# Reading an interface one substitution at a time: a nanobody against an ACT domain-containing protein

The target is the ACT domain-containing protein from unclassified Candidatus Omnitrophota.

Target sequence: MIKNVKLAKEIVVMAEHKPGVFAAVASVLADRGISMTAVSAQAAGGVGLINFVADEHLRACDLLRKKKMPYHENGVLLVEVDDKPGIFRKLTSILASKKINILNVYGSAVKTYESCLLVLSTDNNQKASVLLRNAI

Starting nanobody, numbered straight along the chain: QVQLAETGGGLVQPGGARTLSCAASESILSIHYMGWYRQAPGKPRELVAEILNTGNTFYGDSLKGRFTISRDNAANTVNLQMNNLAPEDTALYYCNASIKIRFFTYSYWGQGTQVTVSS

Here is the predicted structure of the unmutated complex.
Amino acid sequence: MIKNVKLAKEIVVMAEHKPGVFAAVASVLADRGISMTAVSAQAAGGVGLINFVADEHLRACDLLRKKKMPYHENGVLLVEVDDKPGIFRKLTSILASKKINILNVYGSAVKTYESCLLVLSTDNNQKASVLLRNAI
Amino acid sequence: QVQLAETGGGLVQPGGARTLSCAASESILSIHYMGWYRQAPGKPRELVAEILNTGNTFYGDSLKGRFTISRDNAANTVNLQMNNLAPEDTALYYCNASIKIRFFTYSYWGQGTQVTVSS
């Protein structure tokens, strides 16, 4: 079910919604061999929002800064889970039992179905990390 | 768990050359990323050179013609050849390695080796 839990950071790029913004971010990272392990991209009201976890977080931030691409960082949980029915019920149950709210969640696209990565944002990531790690 | 050990530091004359070596406790062929960083007193740590498991290399700004990163598979080391050294190259040089295990990346640092270029 829950295989691993790690406190980490995501990168958030917020920009005017124009064709090619996501492609520009992806291209800059790919040129340095940096993978976007999980990504969520959305647009509303003329603004584009890209949340992602890089496999080399500090290198990604340094690169975005050097390319003058504004970004910020948020604390998140990285949760590796088995891709089986009821995993979200288990995760939400554990967190709800201690009144921890999930603020955002997205996941990796994984070709192998052995497991996947979830990126969680909560109102208490430290406590959530302990609770989820105890459920491994 | 990867342990990294830097060697090759010391005092060098301006214009001189030096090779730093980073020995790893694991096979360097299985390590996703290895890099050399440096930190001079009062300055932030900066990238000197890096090498991916694909063999691709990248260098810090204005260091590429003077510095070369390479692998020595027989010695299981990642080496930094430094040429035409100047006093501004005086710094503590660190080896860094990243290992990917499934979805997670783990980073390891050596203790560093001092390079001092006399004035």

Every structure here is a computed model, and whether a change helped or hurt binding was likewise predicted by computation, never checked by measurement.

## 1. p.Tyr33Arg/p.Asn56Lys

The first candidate changed two binder positions. Tyr33, in CDR1, lay against target Arg59, while Asn56, in CDR2, had no steady contact with the target. The pair came out ahead in the prediction, and both substitutions were carried forward. Arg33 still lay against Arg59, despite the like charge, but its side chain now hydrogen-bonded to the backbone of target Arg32 and Gly33 and formed a salt bridge with target Glu56. Lys56 formed a salt bridge with target Asp31. The new pairings of opposite charge probably helped, though the shares of the two substitutions can't be separated.

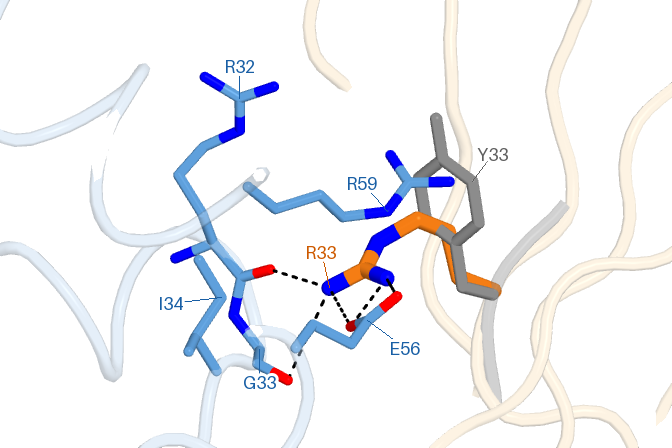
p.Tyr33Arg, with the old binder side chain in gray, the new one in orange and target residues Arg32, Gly33, Ile34, Glu56 and Arg59 in blue. Dashes in these pictures mark polar contacts in a single prediction; the text follows the consensus of the predictions, so the two can differ.

## 2. p.Phe58Val/p.Ser98Thr

Binder Phe58, in CDR2, rested on target Arg32. Ser98, in CDR3, hydrogen-bonded to target Glu56 and Arg59. With both replaced, the candidate came out far behind in the prediction, and the parent sequence stayed as it was. Val58 still touched Arg32, but Thr98 kept only a light contact with Glu56. The loss of Ser98's hydrogen bonds is one likely reason; the smaller, non-aromatic Val58 may also have contributed.

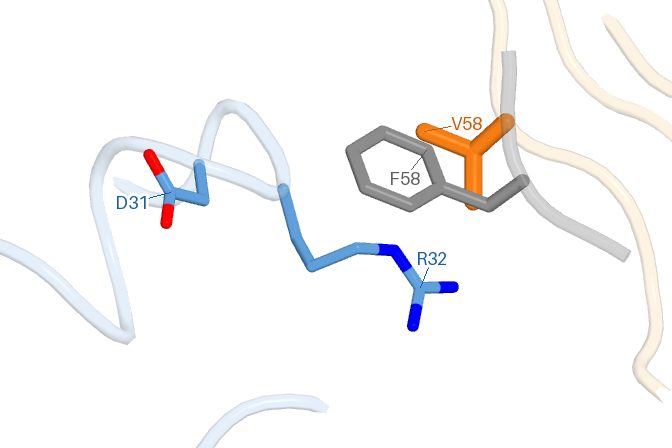
p.Phe58Val beside target residues Asp31 and Arg32.

## 3. p.Phe104Ala

Phe104, in the binder's CDR3, was in contact with target Val53, Asp55, Leu78 and Leu117. Cutting it back to alanine left the candidate behind the parent sequence in the prediction, so phenylalanine was kept. Ala104 had no steady contact with the target. The likely reason is simple: a methyl group is too small to replace an aromatic ring among these largely hydrophobic residues.

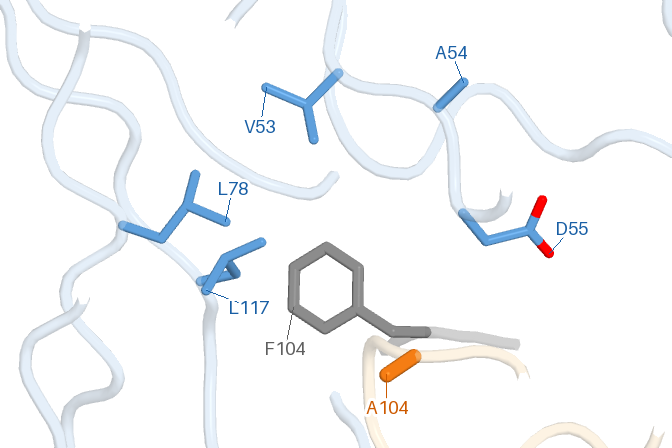
p.Phe104Ala beside target residues Val53, Ala54, Asp55, Leu78 and Leu117.

## 4. p.Glu50Ile

Glu50, in the binder's CDR2, formed salt bridges with target Arg32 and Arg59. Its replacement by isoleucine came out far behind in the prediction and was dropped. The model gave no dependable placement for Ile50, so its contacts can't be read. Even so, isoleucine has no charge to offer two arginines, which probably accounts for much of the loss.

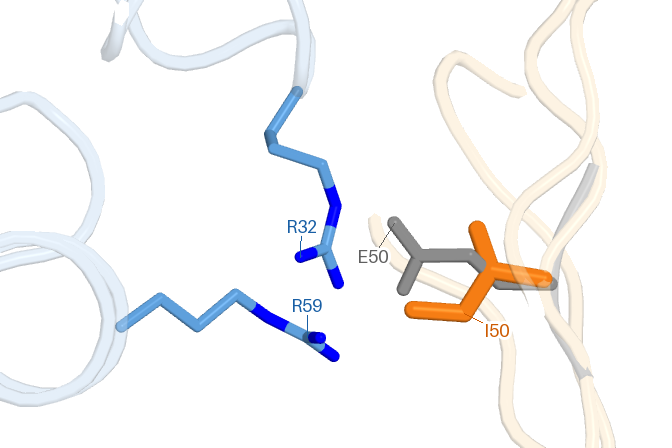
p.Glu50Ile beside target residues Arg32 and Arg59.

## 5. p.Ile99Val/p.Thr105Ala

Both positions are in CDR3. Binder Ile99 had no steady target contact. Thr105 paired backbone to backbone with target Asp55, added a side-chain hydrogen bond to the same residue, and touched target Glu56. This candidate came out level with the parent sequence in the prediction, and neither substitution was adopted. Val99 also made no steady contact, while Ala105 kept the backbone pairing and the contacts with Asp55 and Glu56. The threonine's side-chain hydrogen bond may therefore have mattered little, although two small opposing effects could also cancel.

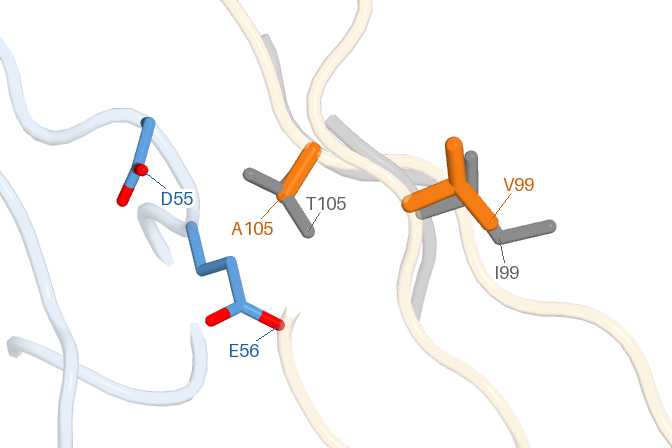
p.Ile99Val/p.Thr105Ala beside target residues Asp55 and Glu56.

## 6. p.Arg102Lys/p.Phe103Tyr

Binder Arg102 formed a salt bridge with target Glu80 and a hydrogen bond with target Ser115. Its CDR3 neighbor Phe103 lay against target Thr37, Glu80, Cys116 and Leu117, with its backbone hydrogen-bonded to Thr37. The double change came out behind in the prediction, and the parent sequence was retained. Lys102 kept the salt bridge and gained contact with target Tyr113. Tyr103 still covered its old neighbors, and its side chain hydrogen-bonded to the backbone of Ser115, but the backbone bond to Thr37 was gone. With contacts both won and lost, the model doesn't clearly explain the result.

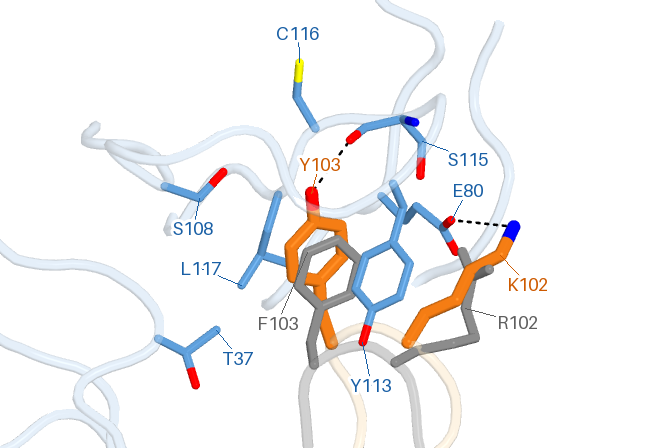
p.Arg102Lys/p.Phe103Tyr beside target residues Thr37, Glu80, Ser108, Tyr113, Ser115, Cys116 and Leu117.

## 7. p.Ser107Asp

Ser107, late in the binder's CDR3, made only slight contact with target Arg59. Changed to aspartate, it put the candidate ahead in the prediction, and Asp107 joined the parent sequence. The new side chain formed a salt bridge with Arg59, while binder Glu50 no longer formed its own with that arginine. As the only change made, Asp107 can take the credit, and its negative charge beside a positive one is the probable reason.

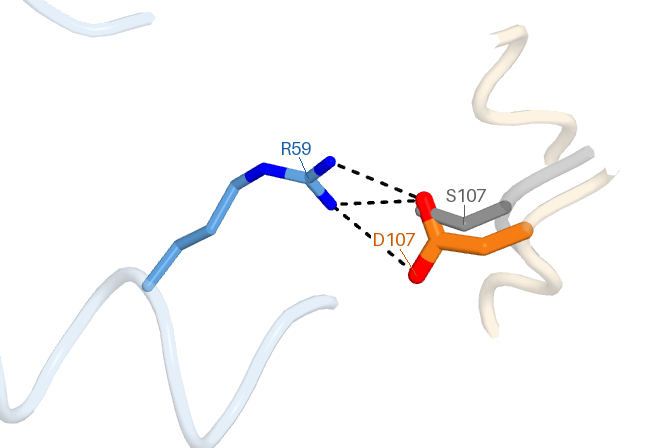
p.Ser107Asp beside target residue Arg59.

## 8. p.Arg33Ile/p.Phe58Tyr

Binder Arg33 hydrogen-bonded to the backbone of target Arg32 and Gly33, formed a salt bridge with target Glu56 and lay against target Arg59. Phe58 rested on Arg32. The candidate carrying both changes came out far behind in the prediction, so both residues stayed. Ile33 touched Glu56 and Arg59 but had lost the hydrogen bonds and salt bridge, and Tyr58 remained on Arg32. Isoleucine's inability to make polar contacts is the likelier cause, though the pairing leaves some doubt.

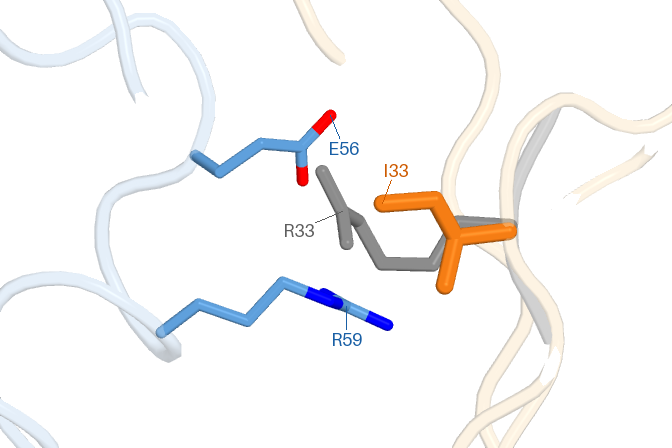
p.Arg33Ile beside target residues Glu56 and Arg59.

## 9. p.Leu52Gln/p.Arg102Lys

Leu52, in the binder's CDR2, lightly touched target Asp31, Arg32 and Gly33. Arg102 formed its salt bridge with target Glu80 and lay against target Tyr113. In the prediction this pair came out far behind, and it was set aside. Gln52 had no steady contact. Lys102 kept both of Arg102's partners but sat close to target Lys3, where two positive charges would be expected to repel. Which substitution did more harm is unclear.

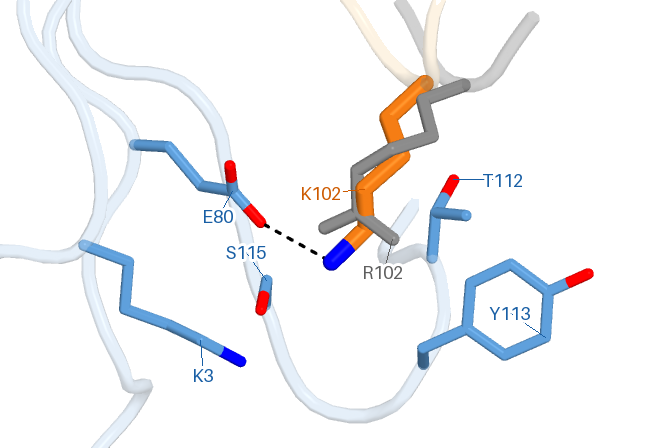
p.Arg102Lys beside target residues Lys3, Glu80, Thr112, Tyr113 and Ser115.

## 10. p.Ser98Asp

Binder Ser98 was hydrogen-bonded to target Arg59. An aspartate there might seem a natural partner for arginine, yet the candidate came out far behind in the prediction, and serine stayed. The model placed Asp98 too uncertainly for its contacts to be read. One possible reason is repulsion from target Glu56, the acidic residue that Ser98 had contacted in earlier models.

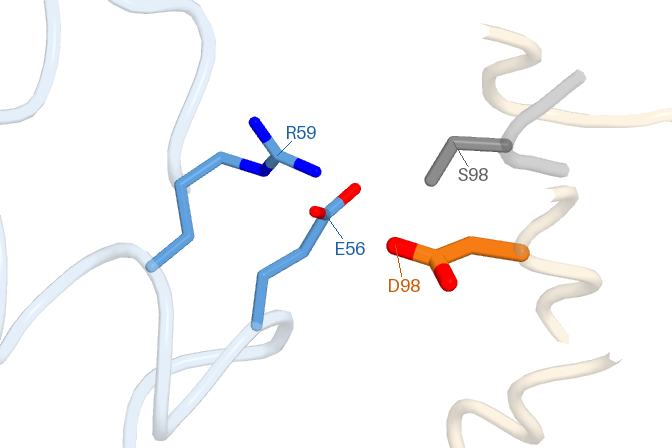
p.Ser98Asp beside target residues Glu56 and Arg59.

## 11. p.Phe103Gln

Binder Phe103 lay against target Thr37, Glu80, Thr112, Cys116 and Leu117. With glutamine in its place, the candidate came out behind in the prediction, and the parent sequence was unchanged. Gln103 touched only Thr37. A polar, non-aromatic side chain was probably a poor replacement for the broad hydrophobic contact of phenylalanine.

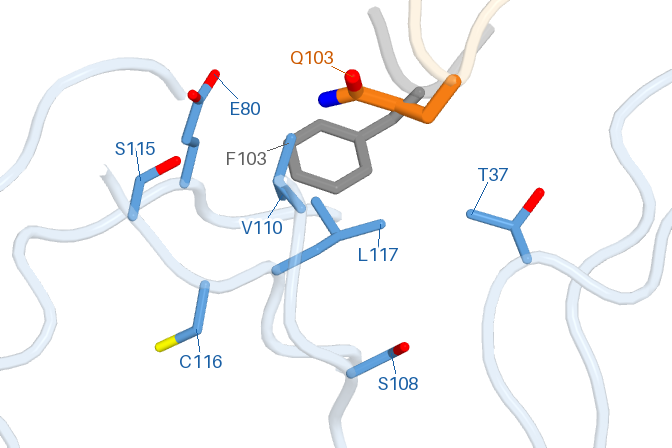
p.Phe103Gln beside target residues Thr37, Glu80, Ser108, Val110, Ser115, Cys116 and Leu117.

## 12. p.His32Leu/p.Arg102Trp

His32, in the binder's CDR1, touched target Gly33, and its side chain hydrogen-bonded to that residue's backbone and to target Glu56. Arg102 formed a salt bridge with target Glu80 and contacted target Tyr113. The double substitution came out far behind in the prediction and was not kept. Leu32 only grazed Gly33, while Trp102 lay against target Thr112 and Tyr113 without the salt bridge. The likely cost was polar and charged contacts that neither replacement could restore, in proportions the pair can't reveal.

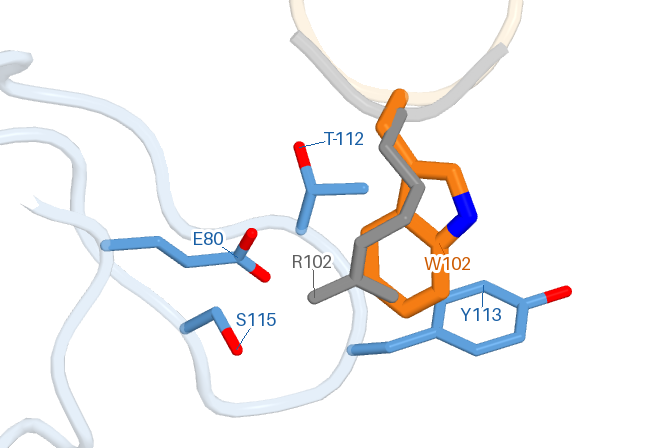
p.Arg102Trp beside target residues Glu80, Thr112, Tyr113 and Ser115.

## 13. p.Phe58Glu/p.Phe104Met

Binder Phe58 rested on target Arg32, and Phe104 on target Leu78. Replacing both phenylalanines put the candidate far behind in the prediction, and both were retained. Neither Glu58 nor Met104 was placed dependably, so there are no contacts to explain the drop. Glutamate could in principle attract Arg32, but no such benefit showed in the outcome.

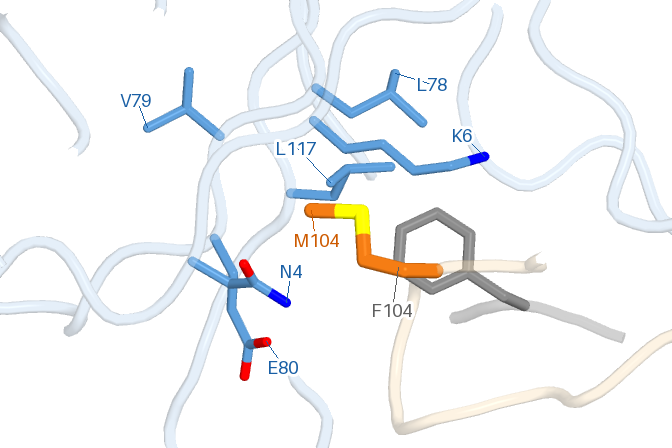
p.Phe104Met beside target residues Asn4, Lys6, Leu78, Val79, Glu80 and Leu117.

## 14. p.Asn96Ser/p.Thr105Ala

Binder Asn96, in CDR3, hydrogen-bonded to target Arg59. Thr105 paired backbone to backbone with target Asp55, its side chain also hydrogen-bonded to that backbone, and it touched target Glu56. The combination came out ahead in the prediction, and both substitutions entered the parent sequence. Ser96 made no steady contact, while Ala105 kept the backbone pairing and its contact with Glu56. Binder Phe104 also regained contact with Asp55. Since direct hydrogen bonds were lost, the contacts don't really explain the gain, and neither substitution can claim it alone.

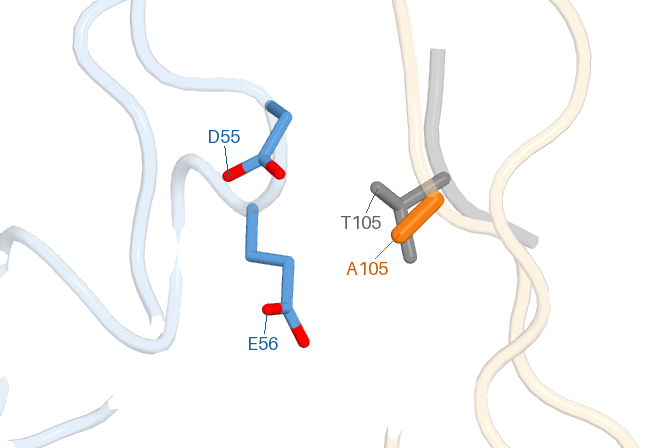
p.Thr105Ala beside target residues Asp55 and Glu56.

## 15. p.Leu52Tyr/p.Lys56Gly

Binder Leu52 lightly touched target Asp31, Arg32 and Gly33, and Lys56 made slight contact with Asp31. Together the changes came out far behind in the prediction, leaving the parent sequence as it was. Tyr52 actually lay more firmly against Arg32 and Gly33, but Gly56 touched nothing steadily. Losing lysine's positive charge near Asp31 may have hurt, though the larger Tyr52 can't be ruled out as the cause.

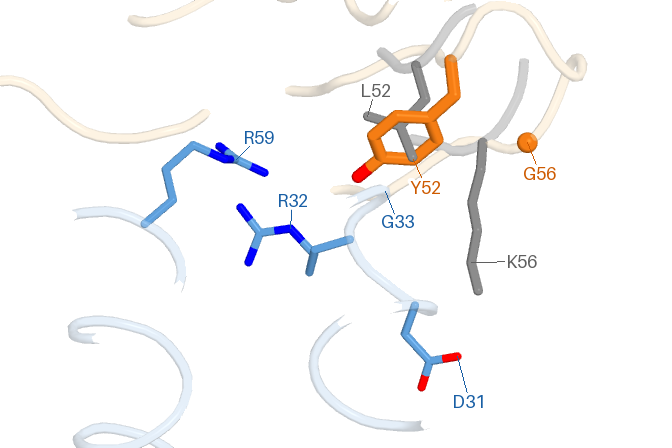
p.Leu52Tyr/p.Lys56Gly beside target residues Asp31, Arg32, Gly33 and Arg59.

## 16. p.Phe58Tyr/p.Phe103Asp

Binder Phe58 rested on target Arg32. Phe103 lay against target Thr37, Glu80, Thr112, Ser115, Cys116 and Leu117, with a backbone hydrogen bond to Thr37. The candidate came out behind in the prediction, and both phenylalanines stayed. Tyr58 held its place on Arg32. Asp103 kept the backbone bond but touched only Thr37, so a small, charged side chain in a largely hydrophobic contact is the likelier problem.

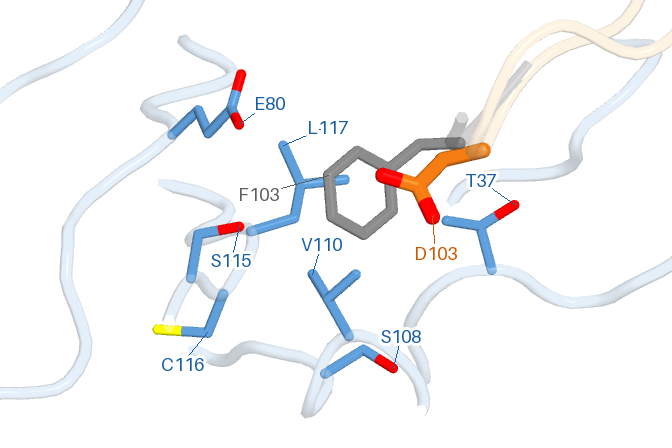
p.Phe103Asp beside target residues Thr37, Glu80, Ser108, Val110, Ser115, Cys116 and Leu117.

## 17. p.Phe103Tyr/p.Asp107Ser

Binder Phe103 had the same contacts as in the previous trial's parent sequence. Asp107 formed a salt bridge with target Arg59, with target Glu56 close by. This candidate came out behind in the prediction, and neither substitution was accepted. Tyr103 kept most of the contacts and its side chain hydrogen-bonded to the backbone of target Ser115, whereas Ser107 had no steady contact. The lost salt bridge is a plausible reason, in line with the earlier gain from Asp107 alone.

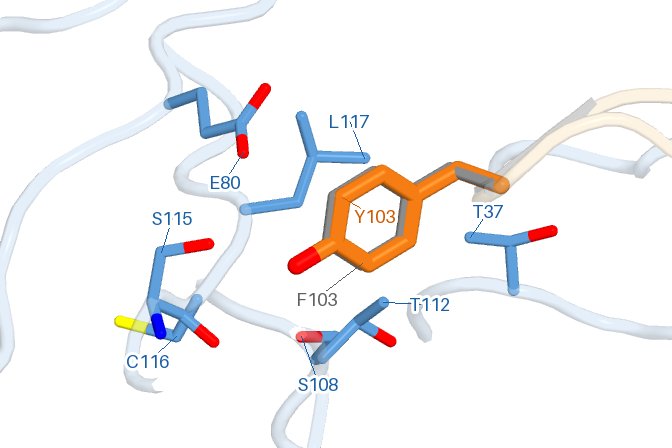
p.Phe103Tyr beside target residues Thr37, Glu80, Ser108, Thr112, Ser115, Cys116 and Leu117.

## The best design

The overall best was the candidate from trial 14, which combined p.Tyr33Arg, p.Asn56Lys, p.Asn96Ser, p.Thr105Ala and p.Ser107Asp. It came out far ahead of the starting nanobody in the prediction.

Best sequence: QVQLAETGGGLVQPGGARTLSCAASESILSIHRMGWYRQAPGKPRELVAEILNTGKTFYGDSLKGRFTISRDNAANTVNLQMNNLAPEDTALYYCSASIKIRFFAYDYWGQGTQVTVSS

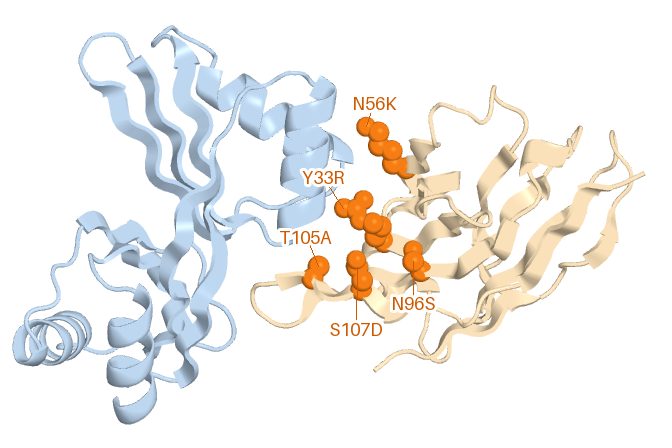
The whole modelled complex, with the target in pale blue, the binder in pale orange and the side chains that differ from the start as orange spheres.

## What this target wants from a binder

The predictions favor a binder that matches charge around target Arg32, Glu56 and Arg59 and presents aromatic rings to the hydrophobic surface nearby. Acidic side chains suit positions 50 and 107, facing the arginines; Glu50 and Asp107 were each supported by a single-substitution trial. Arginine suits position 33, where it can reach Glu56 and nearby backbone, although both trials there involved a second change.

Phenylalanine is favored at 103 and 104. Glutamine at 103 and alanine at 104 each fell behind on their own, and the other replacements, tested in pairs, did no better. Phe58 and Arg102 also look worth keeping, since every candidate that changed them fell behind, but always alongside another substitution. The same caution applies to His32, Leu52 and Lys56.

Position 98 favors a small, uncharged, polar serine; aspartate alone was strongly disfavored. Position 105 seems to need its backbone pairing with target Asp55 more than a threonine side chain, since alanine was level in one pair and ahead in another.

What to avoid, then, is an uncharged side chain in place of Glu50, a negative charge at 98, and small or polar replacements for the aromatics at 103 and 104. A negative charge is not welcome everywhere near an arginine: it was favored at 107 but not at 98.